# Design review: a minibinder for a DUF6265 protein

The target is a DUF6265 domain-containing protein from Caulobacterales.

Target sequence: MLALFLALQAAPAPAIDQAAFLAGCWRQDRPNGVVEERWLAPGGGMMLGMSRTVRDGKVRTFEFTRIQEIDGRLTFFATPSNQAPAAFPLKNAAPGELVFENPAHDFPQRVIYKSQGKDGLIGRIEGEIGGKARSVDFPYKRCSGAD

Starting binder: MAPDRATSDRLLTLLEERLERIKRSEDLNPFLRVYRSAKSVKKRYPGAVDEERVNDILNRAFDALIDRGLQKAGPPEDDQ

Predicted starting complex, target first:
Amino acid sequence: MLALFLALQAAPAPAIDQAAFLAGCWRQDRPNGVVEERWLAPGGGMMLGMSRTVRDGKVRTFEFTRIQEIDGRLTFFATPSNQAPAAFPLKNAAPGELVFENPAHDFPQRVIYKSQGKDGLIGRIEGEIGGKARSVDFPYKRCSGAD
Amino acid sequence: MAPDRATSDRLLTLLEERLERIKRSEDLNPFLRVYRSAKSVKKRYPGAVDEERVNDILNRAFDALIDRGLQKAGPPEDDQ
């Protein structure tokens, strides 16, 4: 009797679920533009994303992204509009926080996402330029009614 | 007074002058060109570049790129 119940143990939760807080629509309003970022919900060990920057009524940049589990470790991939893809393996994770790092990348070396409650998200890129520590924040709010 | 240092110093002066000339441009492309050029000078003249000046040029161009919509993957790499 007892041994039969042990054979029905559930599989471990997928590592991609650590990134599930990113799912949905995110928007940063700027004085003369907007940055938008969207992520599909987790599926098959992956999340797909995209971002677009509009300034003065024109698209300035866009980027396709994904977070994918590789050998049990999440990796952030960025494919900017005019560059080869860049990869940032997960360095650290906590509830509502992911730090991806590639120390060999020129800039950034780190891509960071941190939840700011249910309707807030900070994206951040960090690194060094010319011996000086630099960072850029993307303080997002969740997009309302636009799914 | 090495010839490579004299050449790299002249190139940095041109880039500093370019930054001043374009400082009011709304377009990010002139700043990308300065950023890429400064990185090229650093690569082409190893050990023969004024590191303080080239790093200052890189950071000034980077500031302008942030203001104009830098992507998460950082400054785009240009072909030479």
């Amino acid at each position: 009797m007892l041994a039969l119940f042990l054979a029905l143990q559930a599989a471990p939760a997928p590592a991609i679920d650590q990134a599930a807080f990113l799912a949905g629509c995110w928007r940063q309003d700027r004085p003369n533009g907007v940055v938008e970022e969207r992520w599909l919900a987790p599926g098959g060990g992956m999340m797909l994303g995209m971002s677009r920057t509009v300034r003065d009524g024109k698209v300035r940049t866009f980027e396709f992204t994904r977070i994918q589990e590789i050998d049990g470790r999440l990796t952030f991939f960025a494919t900017p509009s005019n560059q080869a893809p860049a990869a940032f393996p997960l360095k650290n994770a906590a509830p509502g926080e992911l730090v991806f790092e590639n120390p060999a990348h020129d800039f950034p070396q780190r891509v960071i996402y941190k939840s700011q409650g249910k309707d807030g998200l900070i994206g951040r890129i960090e690194g060094e330029i010319g011996g000086k520590a630099r960072s850029v924040d993307f303080p997002y709010k969740r997009c309302s009614g636009a799914d | 007074m090495a010839p490579d240092r004299a050449t790299s110093d002249r190139l940095l002066t041109l880039l500093e002058e370019r930054l001043e000339r374009i400082k009011r441009s709304e377009d990010l492309n002139p700043f990308l060109r300065v950023y890429r050029s400064a990185k090229s000078v650093k690569k082409r003249y190893p050990g023969a570049v004024d590191e303080e000046r080239v790093n200052d040029i890189l950071n000034r161009a980077f500031d302008a790129l942030i203001d104009r919509g830098l992507q998460k993957a950082g400054p785009p790499e240009d072909d030479q």

All structures and outcomes here are computed predictions, and none comes from an experiment.

## 1. P76S

With P76S, in the binder's C-terminal loop, the mutant is predicted to bind better than the starting design and becomes the reference. Proline rests against target Q83, whereas serine only grazes target Q83, A84 and D106. The gains appear elsewhere: the binder's D67 backbone hydrogen-bonds to target R55, and binder L70 and K72 settle against target I125 and E63, respectively. Removing the rigid proline may let the loop seat better.

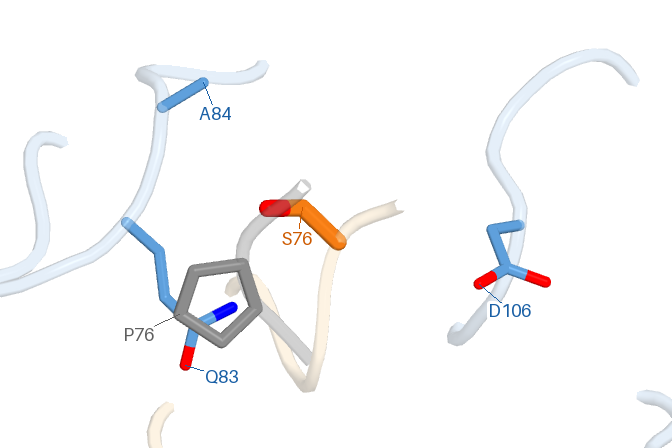
P76S near target Q83, A84 and D106, with the old binder overlaid on the new pose, the old side chain gray, the new one orange and target residues blue. The close-ups each come from a single predicted structure, whose polar contacts are dashed; the description keeps to bonds found in a majority of the models.

## 2. N59M, G74V, S76R

Predicted affinity is far lower with N59M in helix 3 and G74V and S76R in the loop. Methionine lies against target I129 and R134 but lacks asparagine's hydrogen bonds to them. V74 trades a backbone hydrogen bond with target Q83 for one with target F107, and R76 finds no lasting partner. The lost bonds at position 59 are a plausible cause, though this mutant cannot separate the replacements.

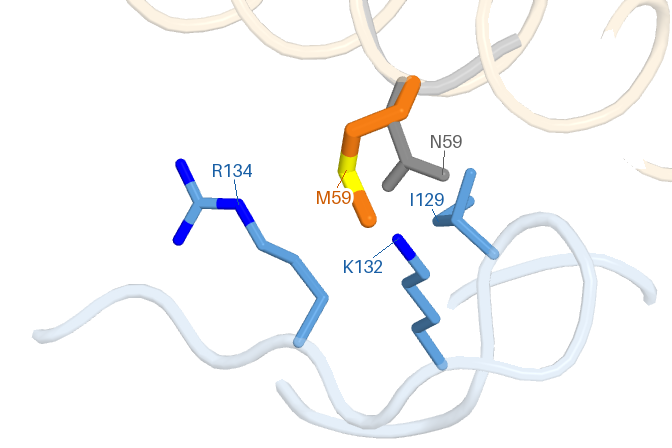
N59M beside target I129, K132 and R134.

## 3. N59K

N59K alone sends computed binding sharply down. Asparagine hydrogen-bonds to target R134 and the backbone of target I129, while lysine hardly reaches either. A short, neutral amide that both donates and accepts hydrogen bonds seems to suit this spot, and a positive charge beside target R134 may add repulsion.

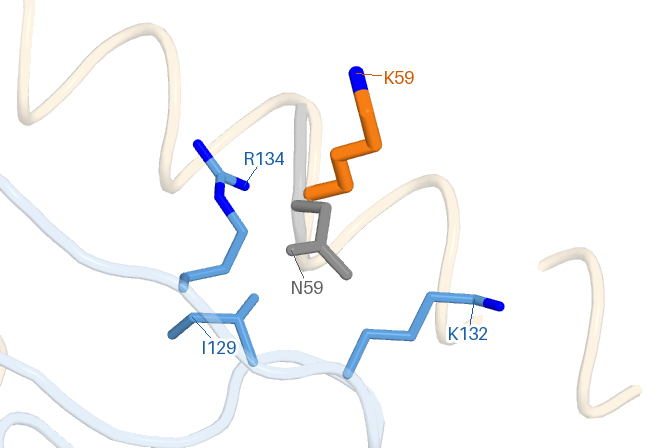
N59K with target I129, K132 and R134.

## 4. L28F, Y35I, E77D

The mutant combining L28F and Y35I in helix 2 with E77D in the loop is predicted to bind much more weakly. Binder Y35 hydrogen-bonds to target D106 and leans on target D106 and I129, and the shorter isoleucine keeps none of this. F28 gains contact with target T61, while D77 leaves a negative charge near target D106. Losing the tyrosine is the likeliest cause, but it is not tested alone.

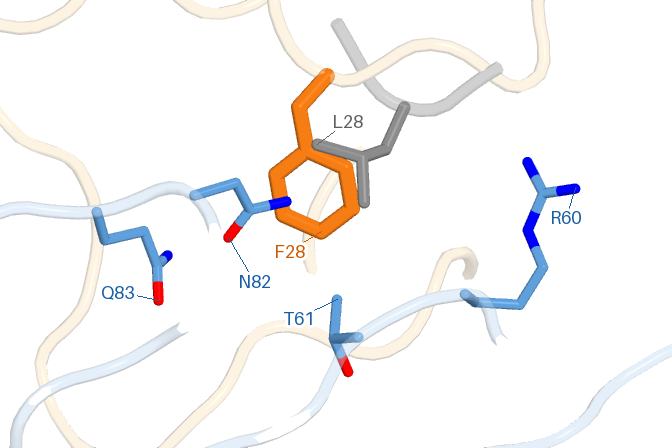
L28F near target R60, T61, N82 and Q83.

## 5. F31A

F31A, in helix 2, leaves predicted affinity about the same and is not kept. Neither side chain has a lasting contact with the target, which probably explains why removing the ring matters so little.

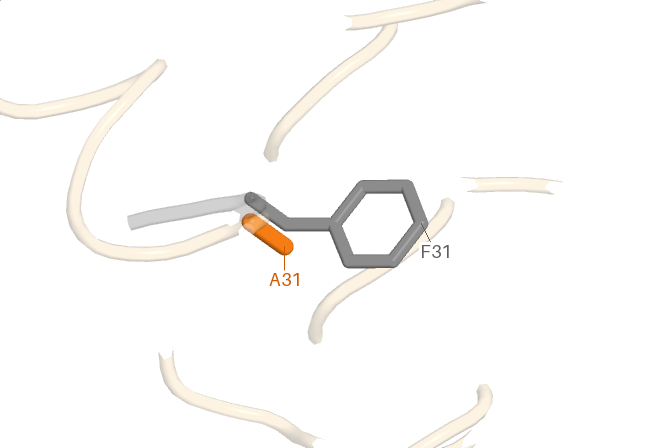
F31A, with no target residue near enough to draw.

## 6. K39N, N55R, P75A

Computed binding goes down steeply with K39N in helix 2, N55R in helix 3 and P75A in the loop. N39 loses lysine's salt bridge to target D106. R55 keeps the hydrogen bond to the target G130 backbone but not the snug fit. Binder Y35 and N59 also lose hydrogen bonds to target D106 and I129, respectively. Together these losses appear to outweigh new backbone bonds from binder A75 to target F107 and binder E77 to target D106.

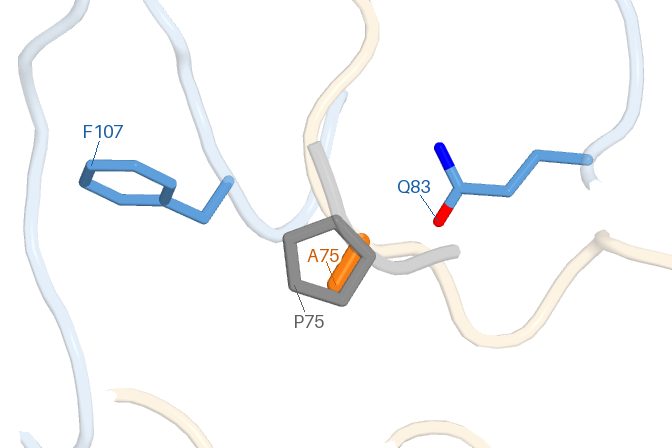
P75A beside target Q83 and F107.

## 7. L32Q, N55H, Q71R

Together, L32Q in helix 2, N55H in helix 3 and Q71R in the loop give a mutant predicted to bind worse. Q32 stays peripheral, and H55 preserves the contacts with target G130. R71 gives up glutamine's hydrogen bond to target S81 and reaches target E37, F138 and Y140, all partners of binder K72, which loses touch with F138. The neighboring positive side chains may be competing for one site.

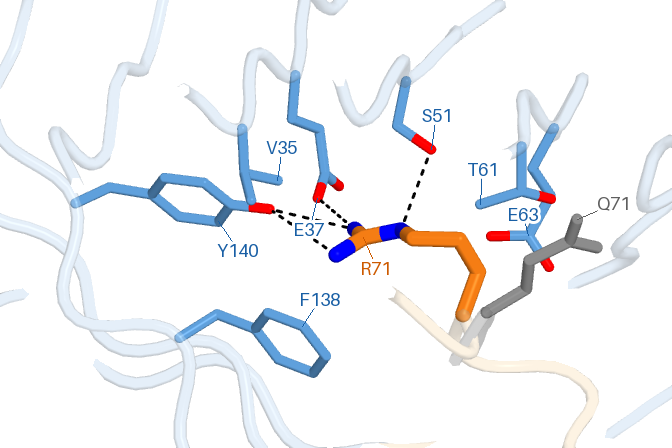
Q71R among target E37, T61, E63, F138 and Y140.

## 8. E26N, L28V, L58F

Predicted affinity is lower with E26N in the loop before helix 2, L28V in that helix and L58F in helix 3. Binder E26's salt bridge to target R55 becomes a hydrogen bond from a neutral amide. V28 and F58 only brush the target, like their predecessors, and binder N59 no longer nestles against target I129. Either the lost charge or that loosening could contribute.

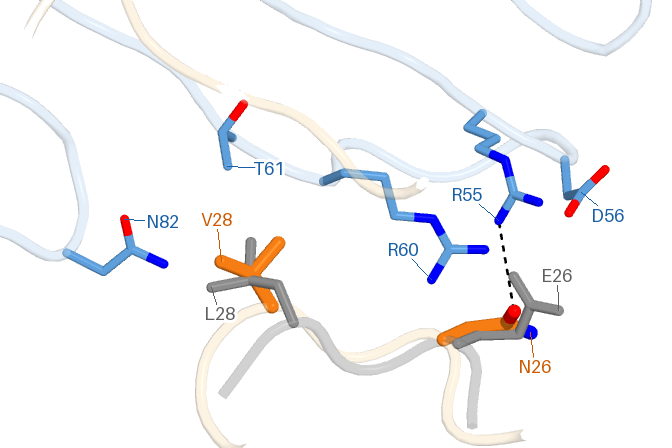
E26N and L28V near target R55, D56, R60, T61 and N82.

## 9. N59Y, A73Q

With N59Y in helix 3 and A73Q in the loop, the design is predicted to bind far worse. Tyrosine still hydrogen-bonds to target R134 but, like methionine and lysine, misses the backbone of target I129. Q73 adds contact with target A78 and A86 while losing a backbone bond to target H105. The recurring loss at position 59 suggests a need for asparagine, although A73Q may share the blame.

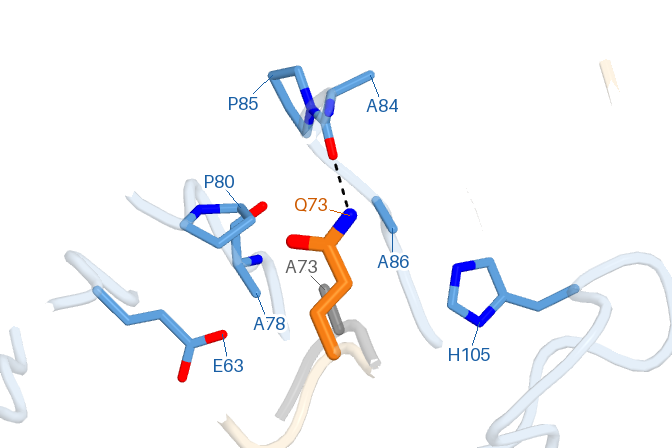
A73Q with target E63, A78, P80, A86 and H105.

## 10. L58V, K72V

Pairing L58V in helix 3 with K72V in the loop brings computed binding down. Binder K72 runs its long chain past target F76, Y113, I125 and F138, ending in a salt bridge to target E37 and a hydrogen bond to target Y140. Valine retains some hydrophobic contact but has no charged tip. That loss probably outweighs V58's closer fit against target I129.

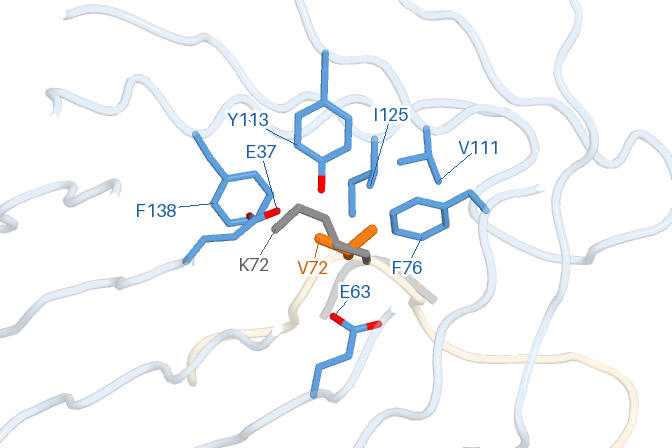
K72V among target E37, F76, V111, Y113, I125 and F138.

## 11. Q71G

The loop replacement Q71G makes little difference to predicted affinity, so the reference still carries only P76S. Glycine gives up close contact with target T61 and P80 and a hydrogen bond to target S81. A new salt bridge from binder K72 to target E63 and a hydrogen bond from binder S76 to target D106 may compensate.

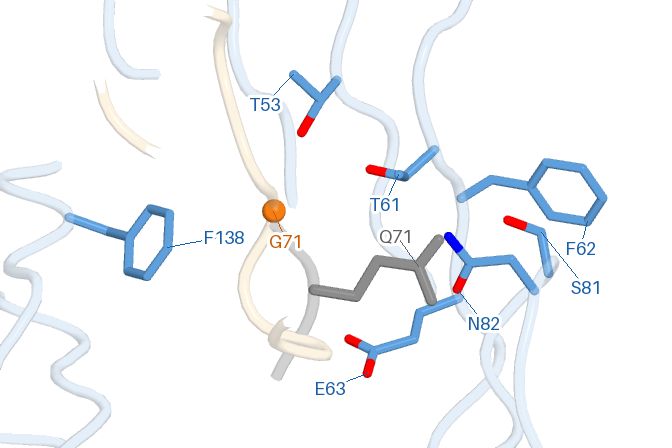
Q71G near target T61, E63, S81 and F138.

## 12. E26D, P75I

Carrying the loop replacements E26D and P75I, this mutant is predicted to bind more tightly and becomes the reference. The shorter acid moves its salt bridge from target R55 to R60 and escapes the like charge of target D56. I75 forms a hydrogen bond between its backbone and that of target F107, plausibly using the amide hydrogen that proline lacks. Binder R36 and S76 also gain hydrogen bonds to target Q83. Either replacement, or both, could account for the gain.

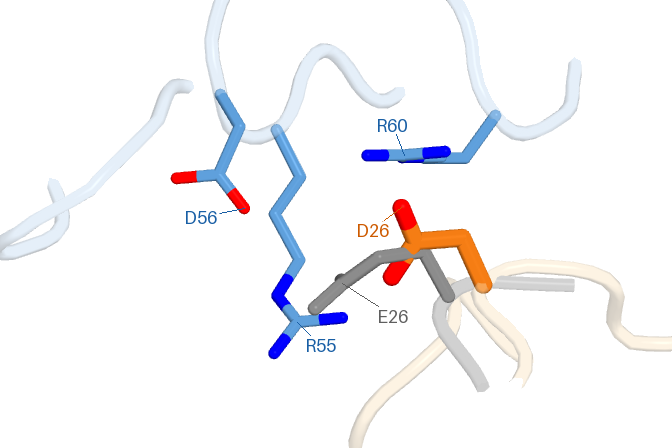
E26D beside target R55, D56 and R60.

## 13. S76L

S76L lowers predicted affinity relative to the new reference. In this loop pose, serine fits against target Q83 and A84 and hydrogen-bonds to the A84 backbone. Leucine keeps only the backbone bond to target Q83, and binder K72 loses its bond to target Y140. A small polar residue seems to fit best, consistent with the earlier proline and arginine results.

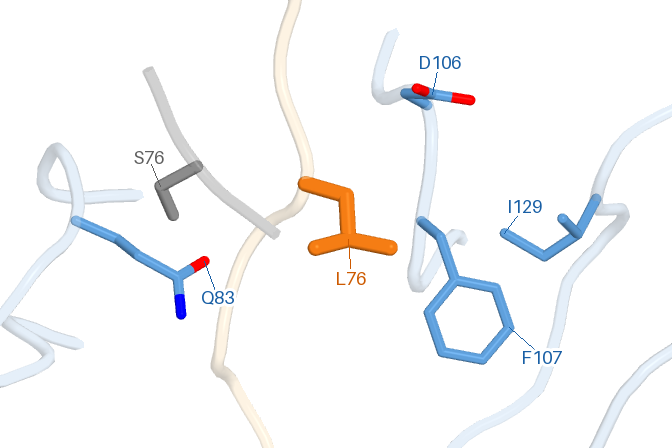
S76L near target Q83, D106, F107 and I129, with the old binder overlaid on the new pose.

## 14. N29L, S40R, D79T

Computed binding goes up with N29L and S40R in helix 2 and D79T near the C-terminus, and all three enter the reference. None of the new residues touches the target consistently, and L29 even loses asparagine's hydrogen bond to target N82. Binder I75 gains a backbone bond to target H105, but the contacts do not clearly explain the improvement.

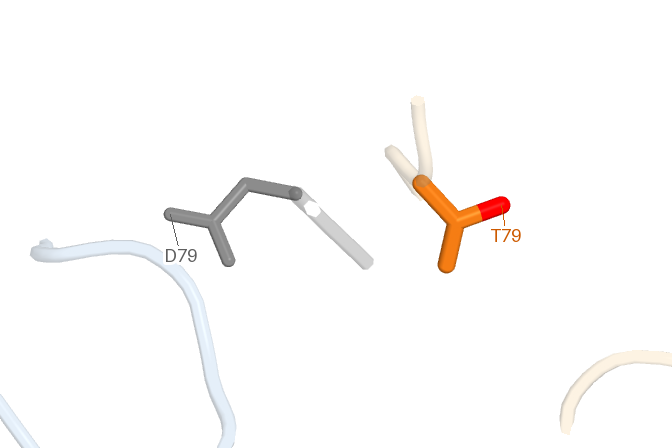
D79T, with the old binder overlaid on the new pose and no target residue near enough to draw.

## 15. A73G

The loop mutant A73G is predicted to bind about as well as the reference and is not adopted. Glycine loses contact with target P80 but preserves the backbone hydrogen bonds to target E63 and H105. The main chain seems to matter more here than the methyl group.

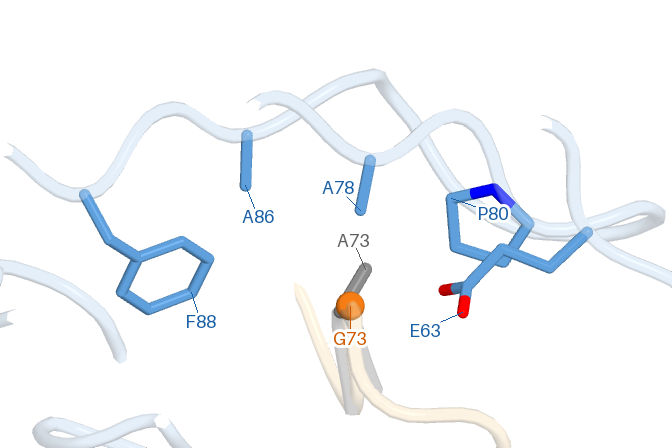
A73G with target E63, A78, P80, A86 and F88.

## 16. A2S

Computed binding holds roughly steady with A2S, and the reference stands. This N-terminal position makes no persistent target contact as either alanine or serine.

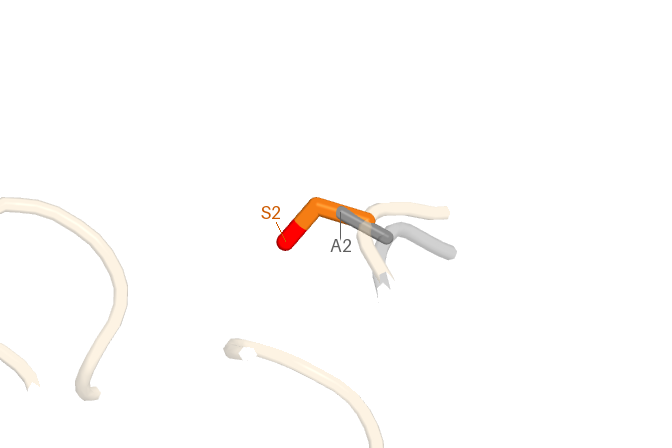
A2S, with no target residue within drawing range.

## 17. K43E

Predicted affinity is essentially unchanged by K43E in helix 2, so lysine stays. Neither residue engages the target, which is probably why the charge reversal is tolerated.

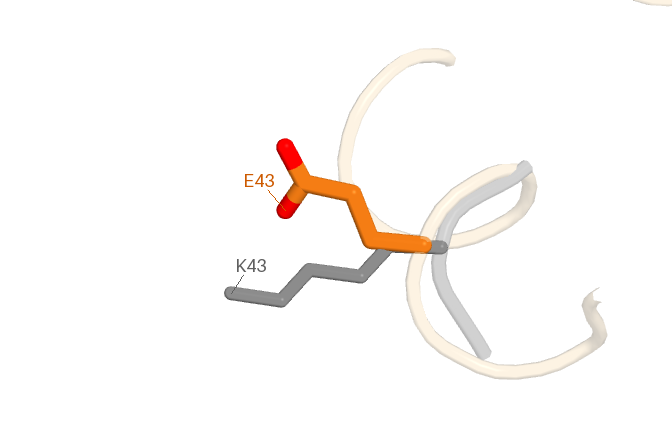
K43E, with no target residue close enough to show.

## The best design

Mutant 14 is the best overall, carrying E26D, N29L, S40R, P75I, P76S and D79T. It is predicted to bind far better than the starting design, and its interface is modelled with confidence.

Final binder: MAPDRATSDRLLTLLEERLERIKRSDDLLPFLRVYRSAKRVKKRYPGAVDEERVNDILNRAFDALIDRGLQKAGISEDTQ

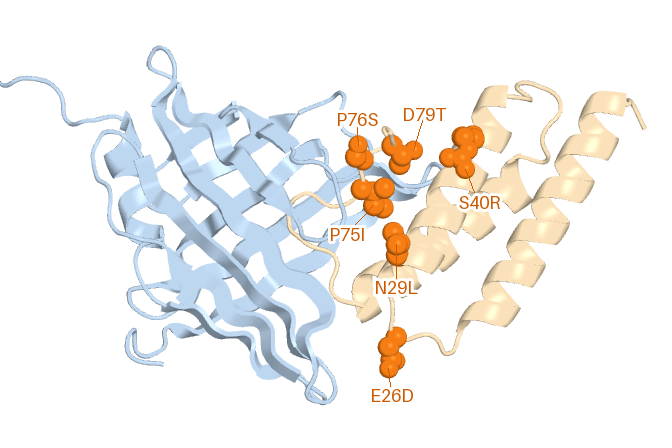
The final complex, with the target pale blue, the binder pale orange and side chains that differ from the start as orange spheres.

## What this target wants

The predictions favor a binder loop that lays its backbone along the target, with positions 72 to 75 hydrogen-bonding to target E63, Q83, H105 and F107. Binder K72 appears to anchor it, crossing a largely aromatic pocket to reach target E37. Small residues suit binder positions 73 and 76, with serine preferred at 76. Isoleucine at 75 and a short acid at 26, facing target R60, are favored as a pair.

On the binder's helices, the clearest preference is for asparagine at 59, bonded to target I129 and R134. Tyrosine at 35 and lysine at 39, both engaging target D106, also look worth keeping, though that evidence comes from combined replacements. Hydrophobic binder F62 and I66 and the salt bridge from binder D63 to target R134 support the modelled interface but are untested.

The predictions argue against lysine at binder position 59 and proline or leucine at 76. Less directly, they disfavor other large residues at 59, arginine at 71, a short hydrophobic residue at 72 and loss of the charge at 26.